Client: The target is small ribosomal subunit protein eS24 from Thermoprotei: MWEGRNLSELEVAKVKAIKSATLPNGAPLHIVKERDNKLVKRLEIEGVVVHIGKGTPARSDVIKTLSKLYNKSEELIVVKSILSEYGVGISKIKAHIYDSIERLKAFEPEYILKRHVR

The starting minibinder is: SEEESAEELMKRFIRAMIEMFAEEEERFRRENGGKSDEEFQAFMSEYYSAAMVKMVIAEDNGDLEVMREVLEAMERARRR

The two are predicted to dock like this:
């Protein structure tokens, strides 16, 4: 069994991802913030993709991954932004996951709806 | 004030993370003779993901002290 450098050094802060998954290209996706917006029946999430040596993650790959991670149809998932941070293969994502398509269409602006029409 | 900004701390952290990955990859290959590196990739992905999550949360909170702590811990891990 291979053992890397000592991971115990990272125990200096007691925070961790809420959920994690792997994108189709093997890059990890970590959910770092969830806000359950009960007024509009959507989950608002923020995540980090670590894709060093790989390209910025495609919206469709993020949607597929979130669909599996949250057990929600891809049509209920809207990716608001994917922003490369610091120019080095790390991206922040923001997404909304709805309970119904009716709420998604009611609360998302038209340009987002057009971007996500499949 | 002469202390590093959150942006400067994050940039240093990202560089350290990339350099550490390269150092560990070289060490792994030297010790394993080109065998499958699935265990290596899983370890590094978990290590770097954990560290990056802490930095992103700390940056979001404006908590420069935690950002410094994570960066210093990574630098210590790189050398010993």
């Amino acid at each position: 069994m291979w053992e890397g450098r000592n991971l115990s050094e990272l125990e200096v802060a007691k925070v961790k991802a809420i959920k994690s998954a792997t994108l189709p290209n093997g890059a990890p996706l970590h959910i770092v913030k969830e806000r359950d917006n009960k007024l509009v029946k959507r989950l608002e999430i923020e995540g980090v993709v670590v894709h060093i040596g790989k390209g910025t993650p495609a919206r469709s790959d993020v949607i597929k991954t979130l669909s599996k991670l949250y057990n929600k149809s891809e049509e209920l998932i809207v990716v608001k932004s994917i922003l490369s941070e610091y120019g080095v293969g790390i991206s922040k994502i923001k997404a909304h996951i709805y309970d119904s398509i009716e709420r998604l269409k009611a609360f998302e602006p038209e340009y987002i709806l057009k971007r996500h029409v499949r | 004030s002469e202390e590093e900004s959150a942006e400067e701390l994050m940039k240093r952290f990202i560089r350290a993370m990339i350099e550490m990955f390269a150092e560990e990859e070289e060490r792994f290959r030297r010790e394993n003779g080109g065998k499958s590196d699935e265990e290596f990739q899983a370890f590094m992905s978990e290590y770097y993901s954990a560290a990056m999550v802490k930095m992103v949360i700390a940056e979001d909170n404006g908590d420069l002290e935690v950002m410094r702590e994570v960066l210093e811990a990574m630098e210590r891990a790189r050398r010993r």

Consultant: All structures and effects on binding described here are computational predictions, not laboratory measurements.

Client: The first candidate is V53H. What does the binder's Val53 touch?

Consultant: It sits in helix 2, against the target's Lys16, Ala17, His30 and Val32. With histidine, predicted affinity decreases, and the binder has no reliable placement. A larger, polar ring probably fits poorly where a compact hydrophobic side chain lay.

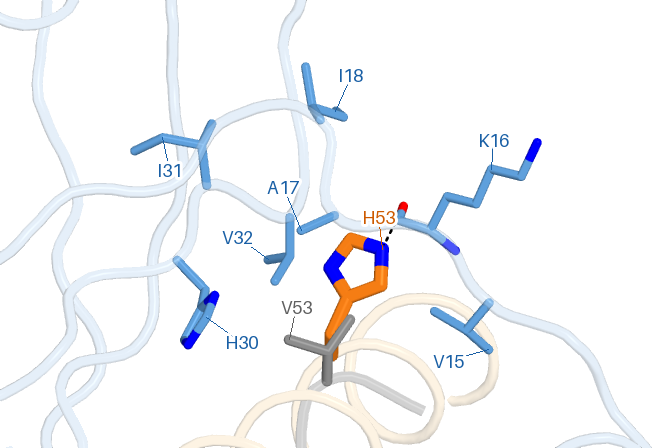
V53H near the target's Lys16, Ala17, His30 and Val32, with the old side chain gray, the new one orange and target residues blue. These views use one predicted model apiece and draw its polar contacts as dashes; only those that persist from model to model count as bonds in the text.

Client: What about V56D, a turn along that helix?

Consultant: The binder's Val56 rests on the target's Val48. The edit decreases predicted affinity and leaves the pose uncertain. Pressing a charge against a hydrophobic strand residue is likely costly, so we keep the starting design as the template.

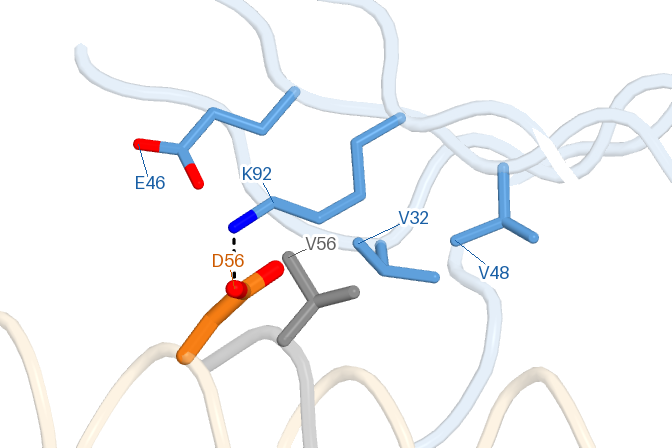
V56D with the target's Val32, Glu46, Val48 and Lys92.

Client: And F43L+R78N?

Consultant: On the binder, Phe43 in helix 2 contacts the target's Trp2 and Gly4, while Arg78 in helix 3 makes a backbone hydrogen bond to its Arg5. Predicted affinity decreases, and no dependable pose emerges. Losing the aromatic ring beside Trp2 may matter, but the two edits cannot be separated.

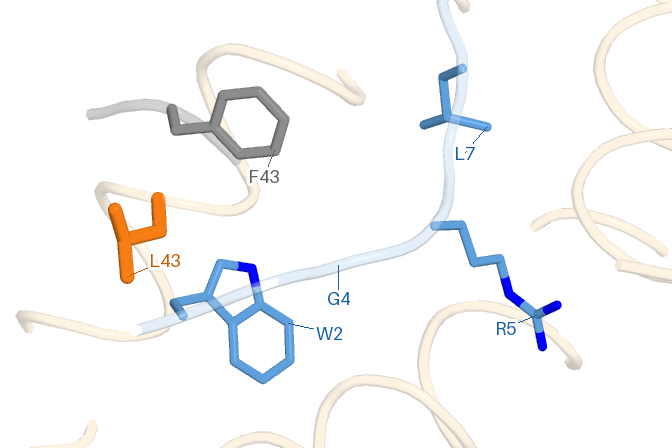
F43L with the target's Trp2, Gly4, Arg5 and Leu7.

Client: How does F28N+V56A fare?

Consultant: The binder's Phe28, in helix 1, touches the target's Trp2, and Val56 covers the target's Val48. The pair brings a decrease in predicted affinity, with the binding mode unresolved. Both edits remove hydrophobic surface, so either could be responsible.

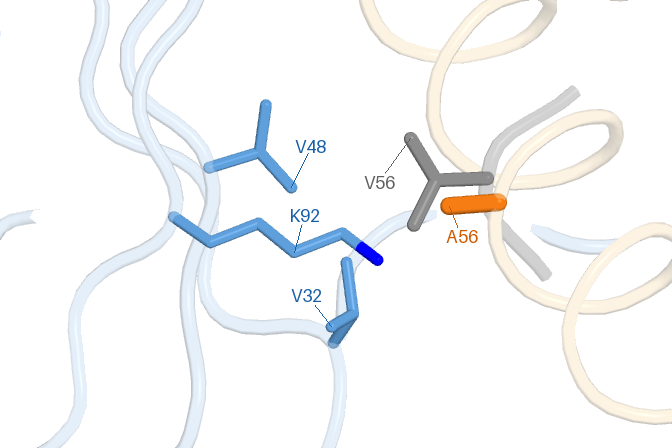
V56A with the target's Val32, Val48 and Lys92.

Client: What happens with F40N+Y47M?

Consultant: Both are in the binder's helix 2, where Phe40 meets the target's Trp2 and Tyr47 lies against its Leu7 and Leu10. Predicted affinity decreases, again without a trustworthy pose. The target's N-terminal stretch may suit broad aromatic side chains, though neither edit is tested alone.

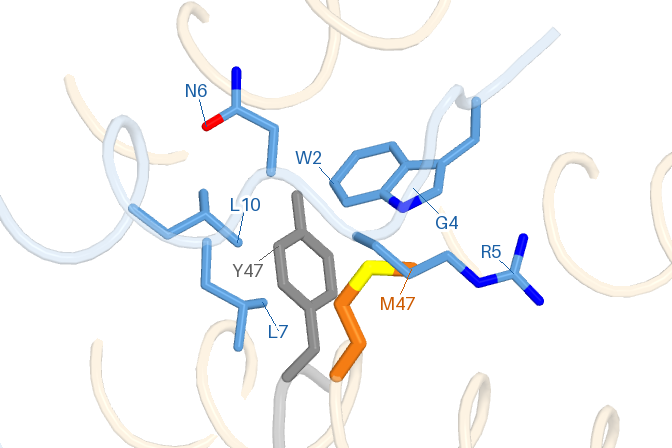
Y47M with the target's Trp2, Arg5, Leu7 and Leu10.

Client: Next is E39S+V53Q.

Consultant: The binder's Glu39, in helix 2, has no lasting target contact, while Val53 occupies the patch around the target's His30 and Val32. For this candidate, predicted affinity decreases and the placement is uncertain. Glutamine, like histidine, is larger and more polar than valine, which could explain it, but E39S may contribute too.

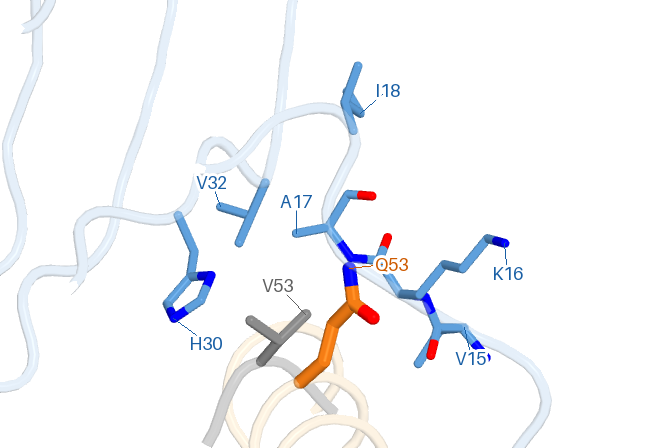
V53Q, laid onto the earlier design's pose, with the target's Lys16, Ala17, His30 and Val32.

Client: What do you make of M44L+I57V?

Consultant: In the binder's helix 2, Met44 only grazes the target's Trp2, and Ile57 rests on its Val15. Predicted affinity increases, and this becomes the template. Leu44 now meets the target's Ile52, and Val57 its Val32. The binder's Gln41, Met52 and Val53 also gain the target's Gly53, Ile52 and Val48, respectively. Meanwhile, binder Tyr47 leaves Leu7 and Leu10, and Val53 leaves Ala17. The helix seems to settle better along the target's strands, though neither edit can be credited alone.

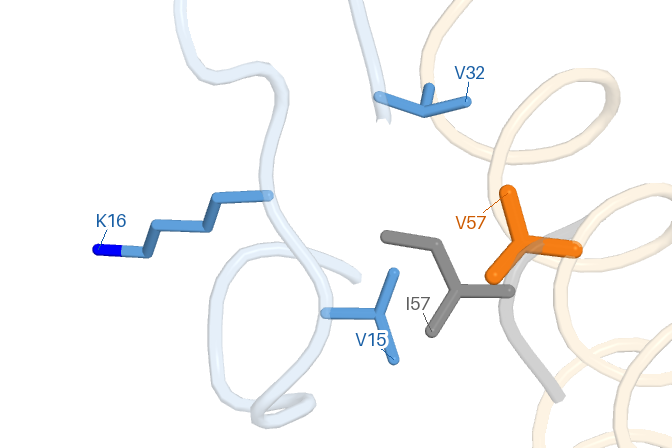
I57V with the target's Val15, Lys16 and Val32.

Client: And A73M on that template?

Consultant: Ala73, in the binder's helix 3, now touches the target's Leu10. Methionine gives an increase in predicted affinity and is carried forward. It keeps that contact, and its longer, flexible side chain probably covers the leucine more fully. Elsewhere, binder Tyr47 regains the target's Leu7, Tyr48 reaches its Leu10, and Asn32 meets its Trp2.

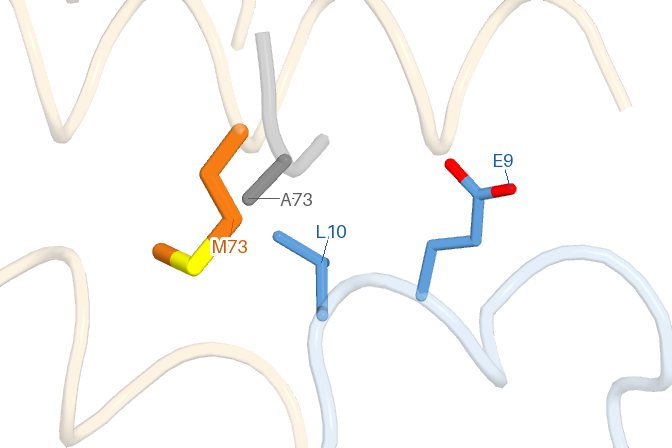
A73M with the target's Glu9 and Leu10.

Client: What about reversing a charge with E59R?

Consultant: Glu59, in the binder's helix 2, hydrogen-bonds to the target's Tyr86. Predicted affinity decreases. Arg59 forms a salt bridge with the target's Glu85, but gives up the hydrogen bond and sits near the target's positively charged Lys92. Binder Val56 also loses Tyr86, and Tyr48 loses Leu10. These costs apparently outweigh the bridge and some new contacts elsewhere.

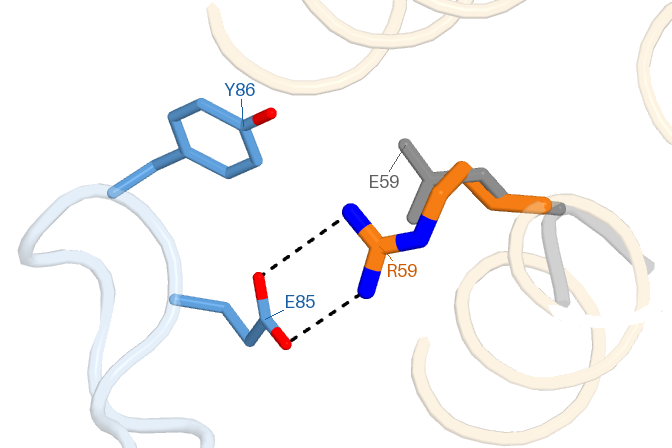
E59R with the target's Glu85 and Tyr86.

Client: E24D keeps the charge. How does it do?

Consultant: In the template, Glu24 of helix 1 lies against the target's Trp2. Shortening it decreases predicted affinity sharply. Asp24 still touches Trp2 and forms a salt bridge with the target's Arg5, but the pose shifts. Binder Phe43 and Tyr47 pick up Arg5, while Gln41, Leu44 and Asn32 lose the target's Gly53, Ile52 and Trp2, respectively. The shorter acid may draw the binder toward Arg5 at the expense of that packing.

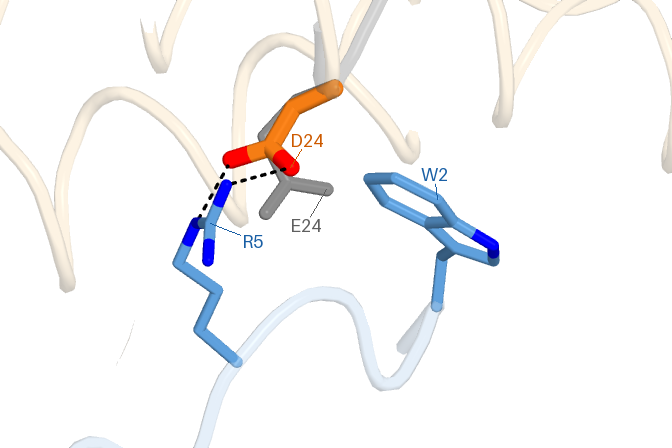
E24D, with the old binder laid onto the new pose, beside the target's Trp2 and Arg5.

Client: What does M74Q do?

Consultant: Met74, in the binder's helix 3, also contacts the target's Leu10. There is a large decrease in predicted affinity, and the complex has no settled arrangement. Glutamine is similar in length but polar, so hydrophobic character is probably what counts here.

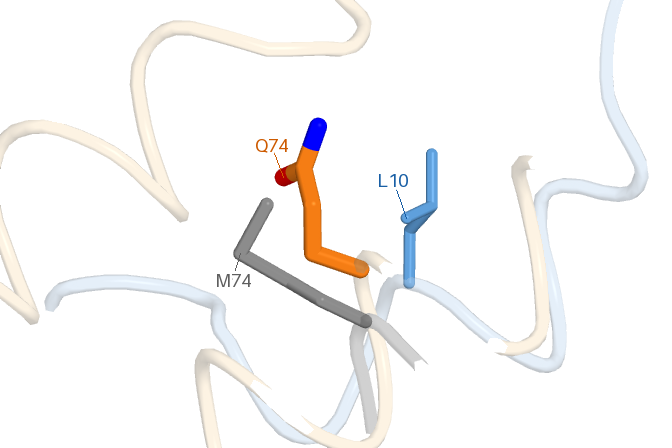
M74Q with the target's Leu10.

Client: And E39I?

Consultant: The binder's Glu39 still has no persistent partner on the target. With isoleucine, predicted affinity decreases steeply and the pose becomes unreliable. The contacts do not explain this. Both candidates that replace Glu39 rank below their templates, so it may matter to the binder's own structure.

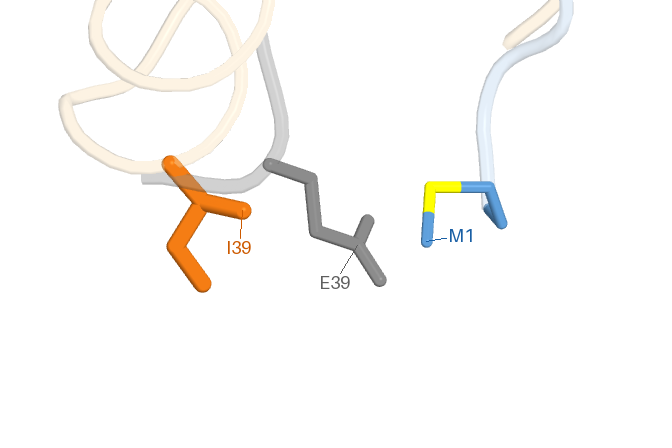
E39I, laid onto the earlier design's pose, with the target's Met1.

Client: How about L44Y?

Consultant: The binder's Leu44 sits against the target's Ile52. Tyrosine causes a large decrease in predicted affinity, leaving no convincing placement. Methionine and leucine both allow a defined pose, which suggests room for a medium aliphatic side chain but not a rigid ring with a hydroxyl.

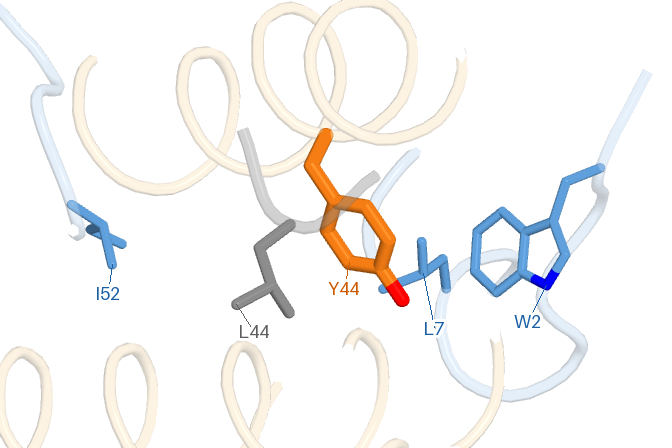
L44Y with the target's Trp2, Leu7 and Ile52.

Client: What about its neighbor, with S45T?

Consultant: Ser45, in the binder's helix 2, only brushes the target's Pro28, Val50 and Ile52. Predicted affinity increases, so the template takes this edit. Thr45 makes firm contact with Pro28 and Val50, although binder Tyr48 loses the target's Leu7. The added methyl group probably fills a small hydrophobic gap while the hydroxyl is retained.

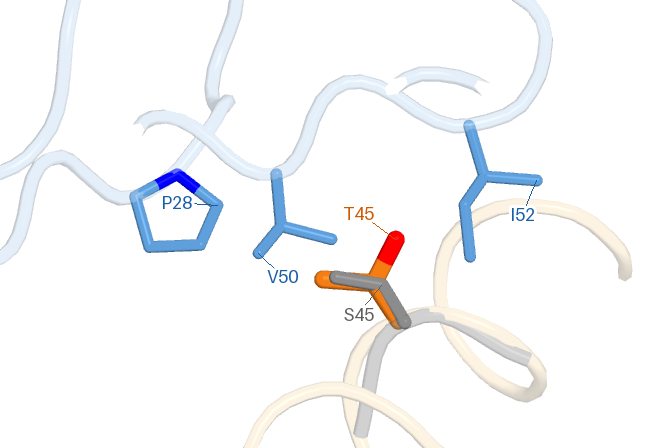
S45T with the target's Pro28, Val50 and Ile52.

Client: And the same swap a turn later, S49T?

Consultant: The binder's Ser49 is in light contact with the target's Val15, Pro28 and Val50. Here predicted affinity decreases greatly. Thr49 does settle against Val50, and binder Lys54 gains the target's Ala13. However, binder Ala50 loses the target's Ala13 and Val15, and Ala77 loses its Leu10. In this spot the methyl group may act as a wedge, lifting nearby residues away.

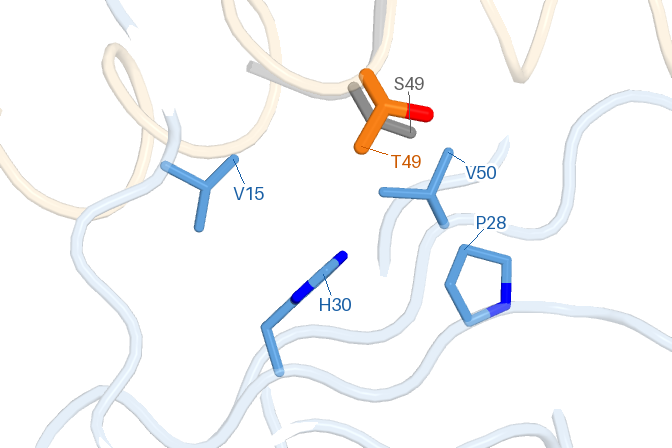
S49T with the target's Val15, Pro28, His30 and Val50.

Client: What does K11R change?

Consultant: Lys11, in the binder's helix 1, makes no regular contact with the target. Predicted affinity is essentially unchanged, and the template keeps lysine. Arginine finds no partner either, though binder Tyr48 regains the target's Leu7. That fits a charge-preserving swap away from the interface.

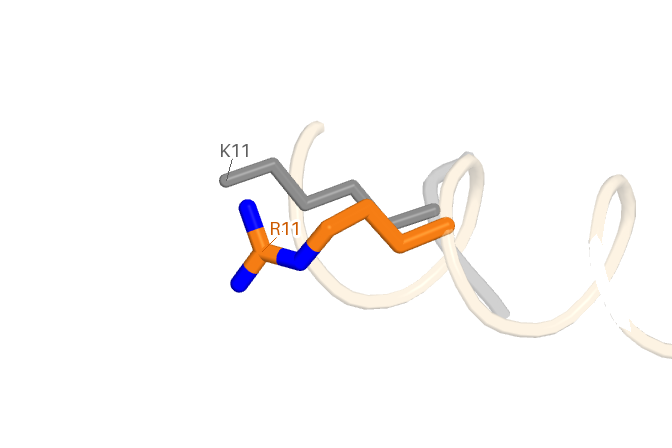
K11R, with no target residue close enough to be drawn.

Client: And M20D?

Consultant: Met20, in the binder's helix 1, skims the target's Arg5. Aspartate decreases predicted affinity. It forms a salt bridge with Arg5, and binder Arg76 forms one with the target's Glu11, but binder Ala50 loses the target's Ala13. Exposed salt bridges often yield little, and aspartate supports a helix less well than methionine, which may explain the result.

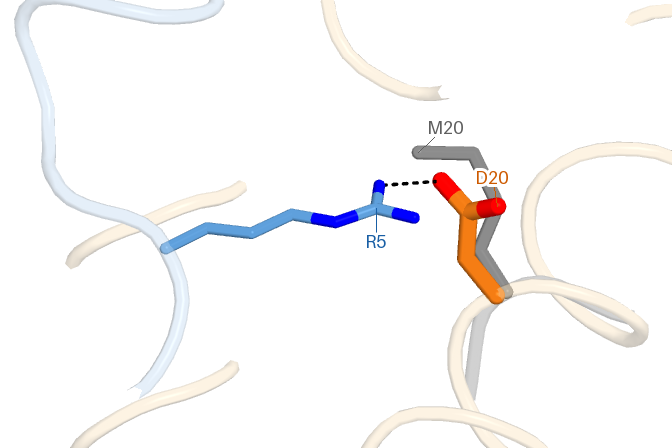
M20D with the target's Arg5.

Client: Which design comes out best overall?

Consultant: The template carrying M44L+S45T+I57V+A73M. Its predicted affinity is far higher than that of the starting design, and its interface is modelled with confidence.

Its sequence is: SEEESAEELMKRFIRAMIEMFAEEEERFRRENGGKSDEEFQAFLTEYYSAAMVKMVVAEDNGDLEVMREVLEMMERARRR

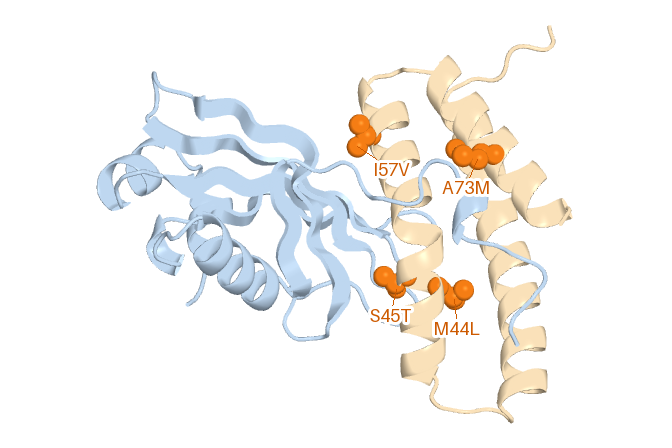
The whole final complex, with the target pale blue, the binder pale orange and side chains that differ from the start as orange spheres.

Client: So what does this target want from a binder?

Consultant: The predictions favor a closely fitted, mostly hydrophobic face on helix 2. Binder Leu44 meets the target's Ile52, Thr45 its Pro28 and Val50, and Met52 its Val50, Ile52, Val88 and Ile90. Compact valines at binder positions 53, 56 and 57 cover the target's Val15, Val48, Ile90 and Val32. Small residues suit positions 49 and 50, where Ala50 lies along the target's loop from Val12 to Val15.

Around the target's Leu10, they favor methionines at binder positions 73 and 74, alongside Tyr47 and Ala77. Binder Phe43 covers the target's Trp2, although support for keeping rings at 43 and 47 comes only from paired edits. Helix 1 adds hydrophobic Met10, Ile14 and Ile18 over the target's Tyr86 and Val88. At the edges, binder Glu23 and Glu24 pair with the target's Arg5, and Asp60 with its Lys92.

The predictions disfavor histidine at binder position 53, aspartate at 56, glutamine at 74, and extra bulk at 44 or 49. They also argue for leaving Glu39 alone, despite its lack of contacts. Finally, they favor preserving the overall packing over adding salt bridges, since those gained at positions 20, 24 and 59 each come with lost contacts and decreased predicted affinity.